The target was the transcriptional coactivator p15 (PC4) C-terminal domain-containing protein from Roseobacteraceae.

Target sequence: MIDLTKNRREVIRVRQREFNGQRIVDVRLFFPGADGEMCPSRKGLSVPLDRATDLADAIRAVTAQENVDDD

Starting nanobody, numbered sequentially along the chain: QVQLVETGGGLVQAGGSLRLSCAASGNISSINIVGWYRQAPGKQRELVAAISSDDSTSYADSVQGRFTISRDNAKNAVYLQMNSLTPEDTAVYFCNAFVNRDGNPASDVDYWGQGTQVTVSS

In silico complex, binder last:
């Protein structure tokens, strides 16, 4: 698993998991809980393992854009 | 600016219950994490319960199953329901609000209440 710092307390955690026999990649906001544990929030998404590379490619592609997308 | 005021502390017999309230002057739903901390005499302040902006919660092992943290956005408050109290729960209890606003480099801020005394007699 890989943690990306979001702020002084919260991280974005990227991990591979298994759910109902299916391999997934979960991307989720974690916050510090009691006893030094990092706890999952409800803010995140899971993608099937065979779509995770497509998501990474999409993120890379939009990062390279010179213009921002409108709301 | 967020201001926090704790209420609900007091003296209670072992096995009793108390409900602490943390009233916020700011919008409680925009606060990233609200925590209840406690500090007993001669000990370090410890986190006992936390609630995130999406109502996800965490509890210290020592209070799990006895304490419940909750948020009421309409009343702009966070609560700590404390049941089955023991003398080891005696401490000053503090409310903390952690705020981070994306795009503001100075926005990582902790706000603390004044604390409320909880005393559990045997």
């Amino acid at each position: 698993m890989i943690d990306l710092t979001k702020n002084r307390r919260e991280v974005i955690r990227v991990r591979q998991r298994e759910f109902n026999g299916q391999r997934i990649v979960d991307v989720r906001l974690f916050f510090p809980g009691a006893d030094g544990e990092m706890c999952p929030s409800r803010k995140g998404l899971s993608v099937p393992l065979d779509r995770a590379t497509d998501l990474a490619d999409a993120i890379r592609a939009v990062t390279a854009q010179e213009n921002v997308d409108d709301d | 600016q967020v201001q926090l005021v704790e209420t609900g502390g007091g003296l209670v017999q072992a096995g009793g219950s108390l409900r602490l309230s943390c009233a916020a002057s700011g919008n409680i739903s925009s606060i990233n994490i609200v925590g209840w901390y406690r500090q007993a005499p001669g000990k370090q302040r410890e986190l006992v319960a936390a609630i995130s902006s999406d109502d996800s919660t965490s509890y210290a092992d020592s209070v799990q199953g006895r304490f419940t943290i909750s948020r009421d956005n309409a009343k702009n408050a966070v609560y700590l329901q404390m049941n089955s109290l023991t003398p080891e729960d005696t401490a000053v209890y503090f409310c903390n609000a952690f705020v981070n606003r994306d795009g503001n480099p100075a926005s990582d801020v902790d706000y603390w209440g004044q604390g409320t005394q909880v005393t559990v007699s045997s």

Every structure and every effect on binding here came from a computer model's judgment of the interface, not from a measurement.

The first variant, N96Q, was predicted to bind on par with the starting design. Asn96, in the binder's CDR3 loop, made a hydrogen bond to the target's Arg9, and glutamine kept it. The same amide on a slightly longer arm apparently did the same job, and the starting design remained the running best.

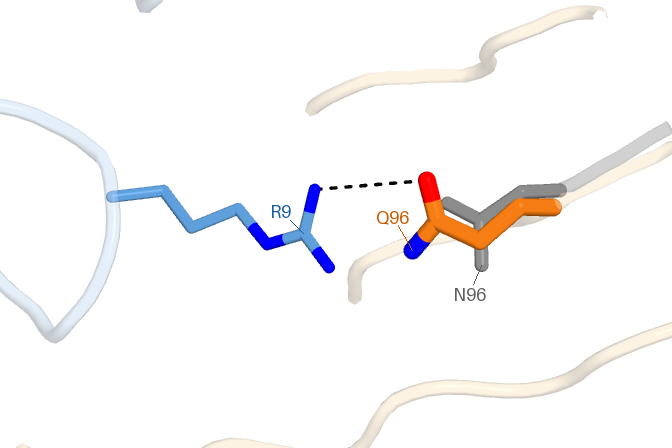
N96Q beside the target's Arg9, with the old side chain in gray, the new one in orange and the target residue in blue. Each close-up shows one of several predicted models, with close polar atoms joined by dashes; the description keeps to bonds found in a majority of the models.

With T57K/N100M, the nanobody's modeled grip loosened. Thr57 in CDR2 had only grazed the target's Phe31, while Asn100 in CDR3 had rested against the target's Asn7. The variant could not be placed reliably, so its new contacts were unknown. Methionine may have suited a polar neighbor poorly, but the lysine could equally have been responsible.

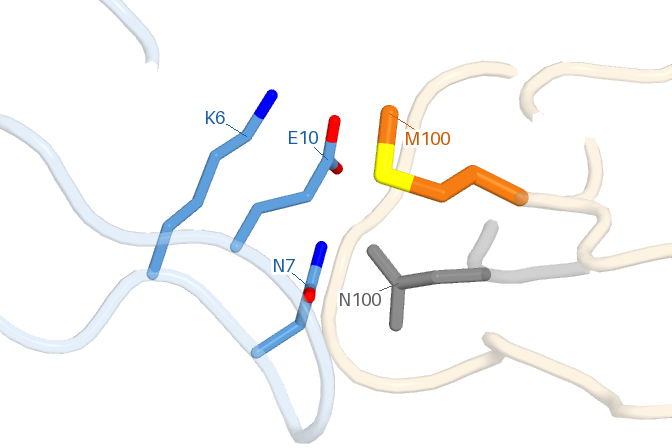
N100M with the target's Lys6, Asn7 and Glu10.

The computed effect of D54A/F98S on binding was negative. Asp54 in CDR2 had hydrogen-bonded to the target's backbone at Arg42 and Lys43, and Phe98 in CDR3 had lain across the target's Asn7, Arg8 and Arg9. No dependable pose emerged. Trimming both side chains removed a hydrogen bond acceptor and a broad packing surface, and either loss might have mattered.

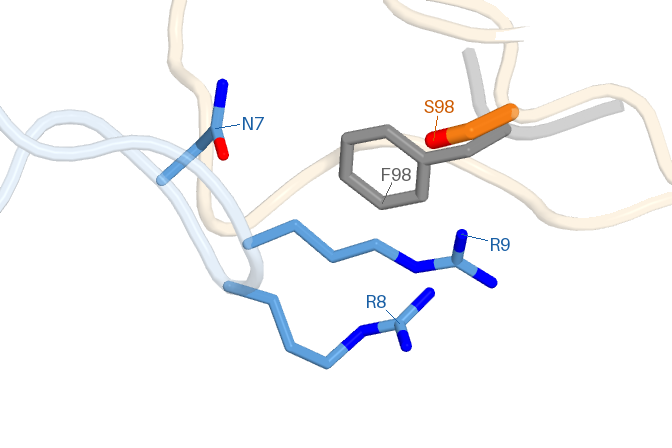
F98S laid onto the earlier design's pose, with the target's Asn7, Arg8 and Arg9.

When S58R was modeled, the complex was destabilized. Ser58 in CDR2 had nestled against the target's Gly33 and hydrogen-bonded to the backbone of Ala34. With arginine there, the binding mode became uncertain, plausibly because a long, charged side chain could not reproduce such a close approach to the target's main chain.

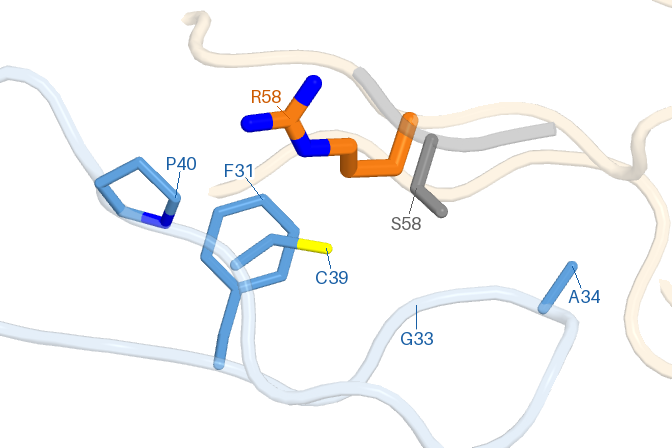
S58R among the target's Phe31, Gly33, Ala34, Cys39 and Pro40.

S53G/D108R made for a worse predicted binder. Ser53 in CDR2 had hydrogen-bonded to the target's Lys43. Asp108 in CDR3 had leaned on the target's Asn7 and Arg8 and bonded to the latter's backbone. The swaps removed a hydroxyl and introduced a positive charge where an arginine was the neighbor, both conceivable costs, though no trustworthy structure showed what happened.

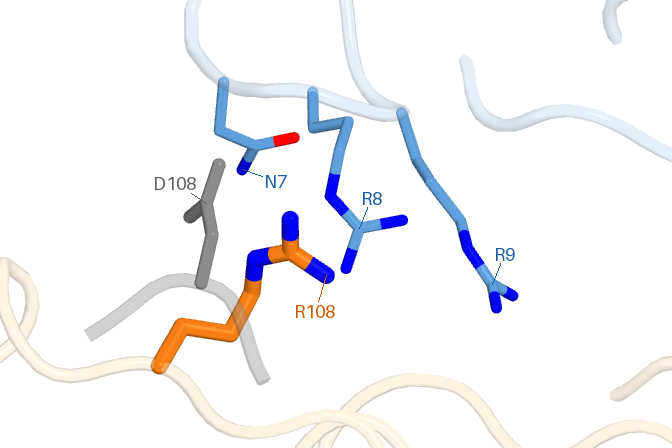
D108R overlaid on the earlier design's pose, near the target's Asn7, Arg8 and Arg9.

The D54N/D55N variant was expected to bind more weakly than the running best. In CDR2, Asp54 had engaged the target's Arg42 and Lys43, while Asp55 only brushed Arg42. Asparagine keeps roughly the shape of aspartate without its charge, so this basic loop of the target seemed to prefer an acidic partner. The new contacts could not be assigned.

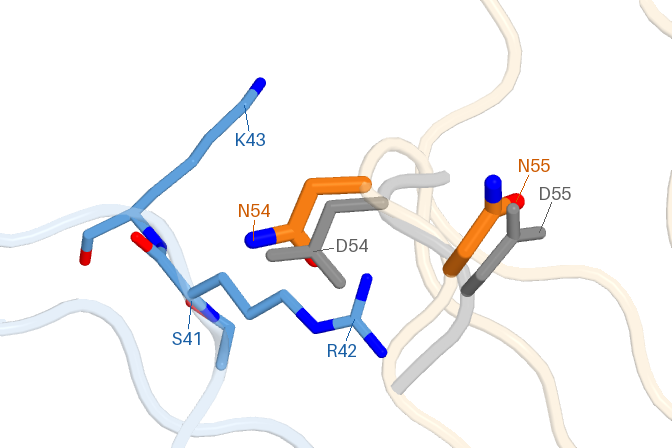
D54N and D55N with the target's Ser41, Arg42 and Lys43.

The predicted grip of the S52Y variant tightened. Ser52 in CDR2 had touched only the target's Phe31. Tyrosine kept that contact, extended to Glu10, Ser41 and Lys43, and formed a hydrogen bond with Glu10. The ring appeared to fill space that serine had left open while delivering a hydroxyl to the target's carboxylate. This variant became the running best.

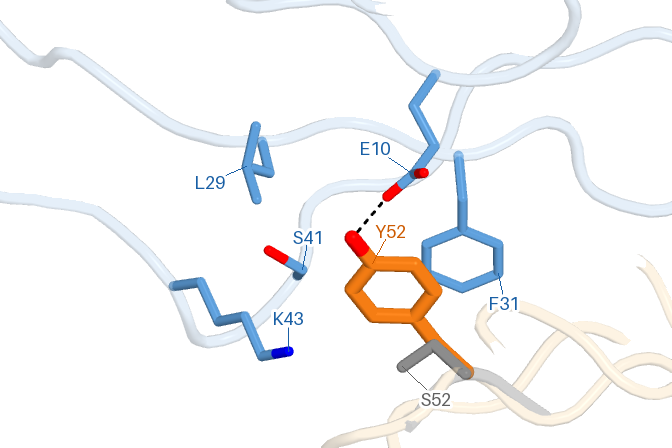
S52Y among the target's Glu10, Leu29, Phe31, Ser41 and Lys43.

On top of that, I33L/Y59L had a positive effect on computed binding. In the running best, Ile33 of CDR1 sat against the target's Arg9 and Pro32, whereas leucine sat against Phe31 and Pro32, arguably better company for a hydrophobic side chain. Position 59 in CDR2 merely skimmed the target's Ala34 and Asp35 both before and after. Neither swap could be credited separately, and both were carried forward.

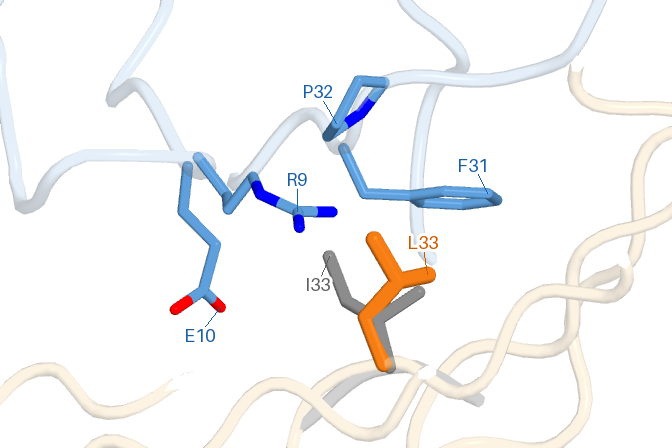
I33L with the target's Arg9, Glu10, Phe31 and Pro32.

Modeling D108H left the complex greatly destabilized. By now, the binder's Asp108 formed a salt bridge with the target's Arg8, as well as packing against it and bonding to its backbone. Histidine, bulkier and mostly neutral, was unlikely to replace that charge pairing, and the model settled on no clear arrangement.

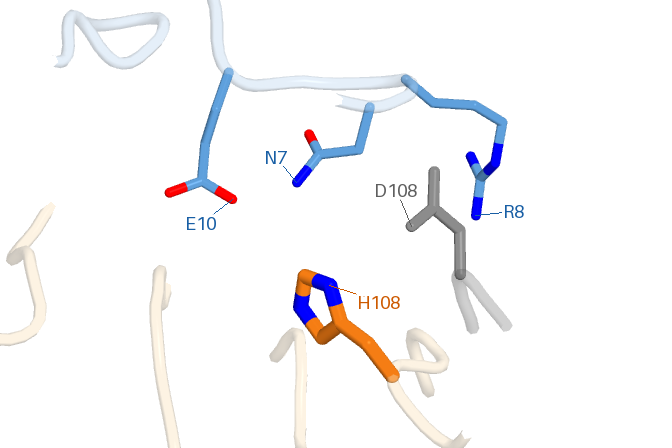
D108H placed on the earlier design's pose, with the target's Asn7, Arg8 and Glu10.

D110G made for a far worse binder in the prediction. Asp110 in CDR3 had formed salt bridges with the target's Arg8 and Arg9. Glycine has no side chain to offer them and also makes a backbone more flexible, which may explain why the nanobody no longer had a well-defined position.

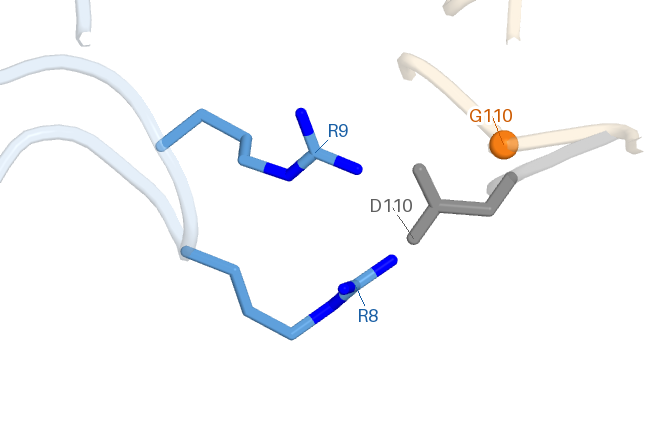
D110G laid onto the earlier design's pose, beside the target's Arg8 and Arg9.

The S58A/L59Y variant was predicted to bind much more weakly than the running best. Alanine removed the hydroxyl from the binder's Ser58, which had bonded to the backbone of the target's Ala34. The other swap restored the original tyrosine at the fringe of the interface. The lost hydrogen bond was a natural suspect, but the pose was unreliable and the reversal may also have contributed.

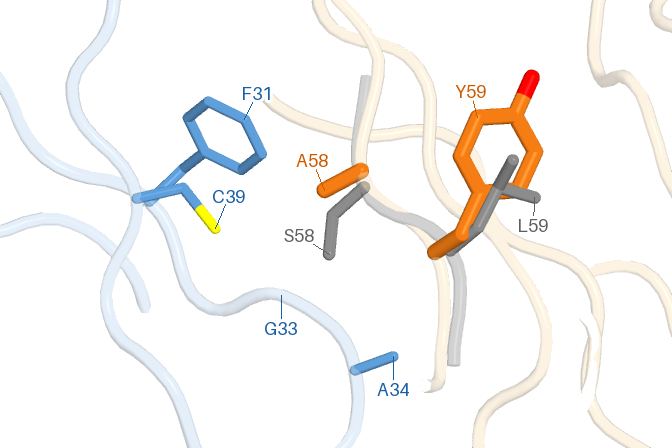
S58A and L59Y overlaid on the earlier design's pose, with the target's Phe31, Gly33, Ala34 and Cys39.

With A50L/P105W, the computed grip loosened sharply. Ala50 in CDR2 had scarcely reached the target's Pro32, and Pro105 in CDR3 had rested on the target's Asn7. The larger replacements yielded no credible pose. Leucine may have crowded its surroundings, or giving up the rigid proline may have reshaped the loop.

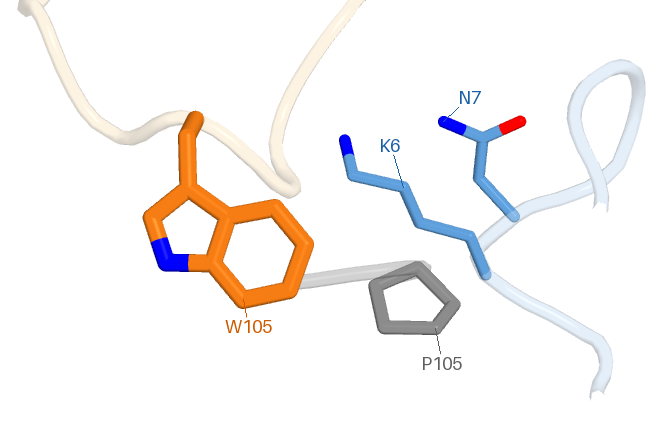
P105W placed on the earlier design's pose, near the target's Lys6 and Asn7.

The predicted effect of Y52L/F98Y was negative. The binder's Leu52 held on to the target's Phe31 but lost tyrosine's hydrogen bond to Glu10 and its packing with Glu10, Ser41 and Lys43. The binder's Tyr98 kept phenylalanine's contacts and added hydrogen bonds to the target's Asn7 and the Arg8 backbone, while its Ser56 gained one to the target's Arg42 backbone. The losses at position 52 perhaps outweighed those gains, although F98Y was never tried alone.

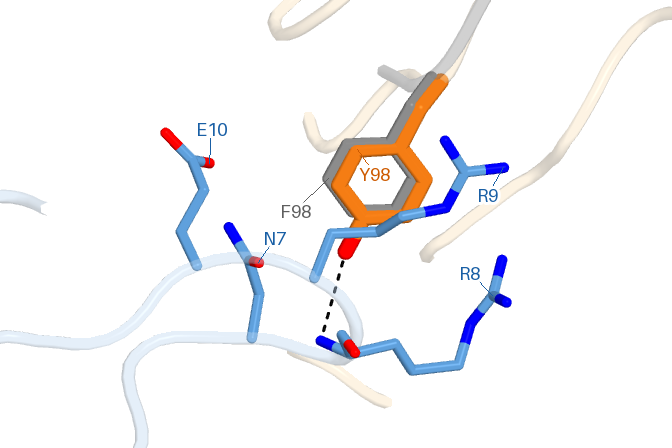
F98Y with the target's Asn7, Arg8, Arg9 and Glu10.

When Y52F was modeled, the complex was severely destabilized and its geometry became uncertain. This swap removed only the hydroxyl of the binder's Tyr52, which pointed to the hydrogen bond with the target's Glu10. Yet designs with serine or leucine here had held a pose without that bond. A large ring with no polar tip may have been especially awkward beside the carboxylate, but the contacts did not fully explain the size of the drop.

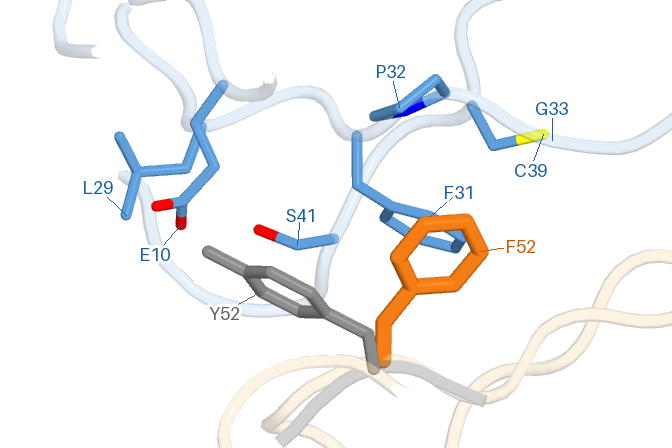
Y52F laid onto the earlier design's pose, with target residues including Glu10, Phe31 and Ser41.

N96Q/N100S made for a better predicted binder. In CDR3, Gln96 now only grazed the target's Arg9, giving up asparagine's hydrogen bond, while Ser100 stayed against the target's Asn7 and gained a hydrogen bond to it. Nearby, the binder's Asp102 picked up a salt bridge with the target's Lys6, the backbone of Asp108 bonded to Arg8, and Pro105 left Asn7. The loop seemed to have settled differently against the target, and both swaps joined the running best with their separate shares unknown.

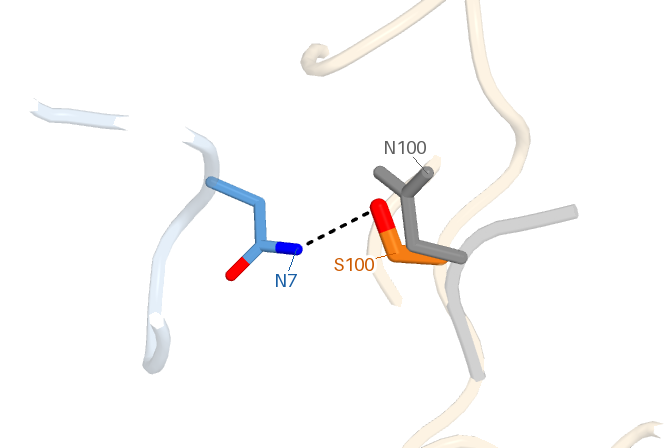
N100S next to the target's Asn7.

The L33D variant was expected to show far weaker binding than the running best. The binder's Leu33 had pressed against the target's Phe31 and Pro32. Burying a carboxylate against those nonpolar rings would cost it its water with little in return, a likely reason that no convincing pose was found.

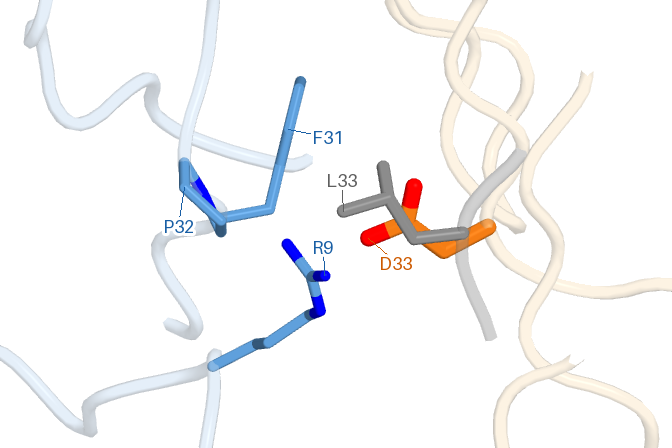
L33D overlaid on the earlier design's pose, with the target's Arg9, Phe31 and Pro32.

The modeled grip of the F98D variant loosened drastically. The binder's Phe98 had covered the target's Asn7, Arg8 and Arg9, and with aspartate the placement became unreliable. An acid might look like a natural partner for arginines, but their flat heads and long stems also pack well against aromatic rings. That surface appeared to matter more here than charge.

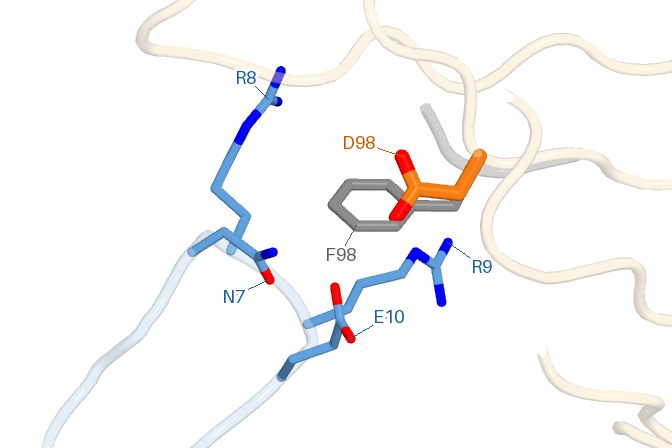
F98D placed on the earlier design's pose, with the target's Asn7, Arg8, Arg9 and Glu10.

The best design overall carried I33L/S52Y/Y59L/N96Q/N100S. It was predicted to bind far better than the starting nanobody, and its interface was modeled with confidence.

Final sequence: QVQLVETGGGLVQAGGSLRLSCAASGNISSINLVGWYRQAPGKQRELVAAIYSDDSTSLADSVQGRFTISRDNAKNAVYLQMNSLTPEDTAVYFCQAFVSRDGNPASDVDYWGQGTQVTVSS

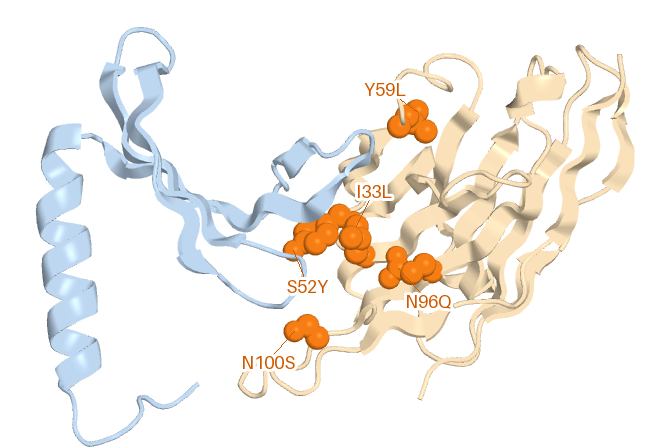
The whole final complex, with the target in pale blue, the binder in pale orange and the side chains that differ from the start as orange spheres.

Around the target's Phe31, the predictions favored close packing with well-placed hydroxyls. Tyrosine at binder position 52 had the clearest support, since it covered Phe31 while hydrogen-bonding to Glu10. Position 33 was best served by a hydrophobic residue facing the target's Phe31 and Pro32, and position 58 by a small serine that could bond to the target's Ala34 backbone.

Along the target's basic stretch from Lys6 to Arg9, they favored a CDR3 with an aromatic ring at 98 and aspartates at 108 and 110, supplemented in the best design by Ser100 facing Asn7 and Asp102 facing Lys6. Near the target's Arg42 and Lys43, they favored keeping the polar, acidic run of Ser53, Asp54 and Asp55. The support for that run, like the gains from Leu33, Leu59, Gln96 and Ser100, came only from paired swaps.

The predictions argued against removing those acids, putting aspartate at packing positions 33 or 98, placing arginine at 58 or stripping the hydroxyl from Tyr52. They favored negative charge where it already had a basic partner, and hydrophobic or aromatic side chains where the target offered a surface to lie against.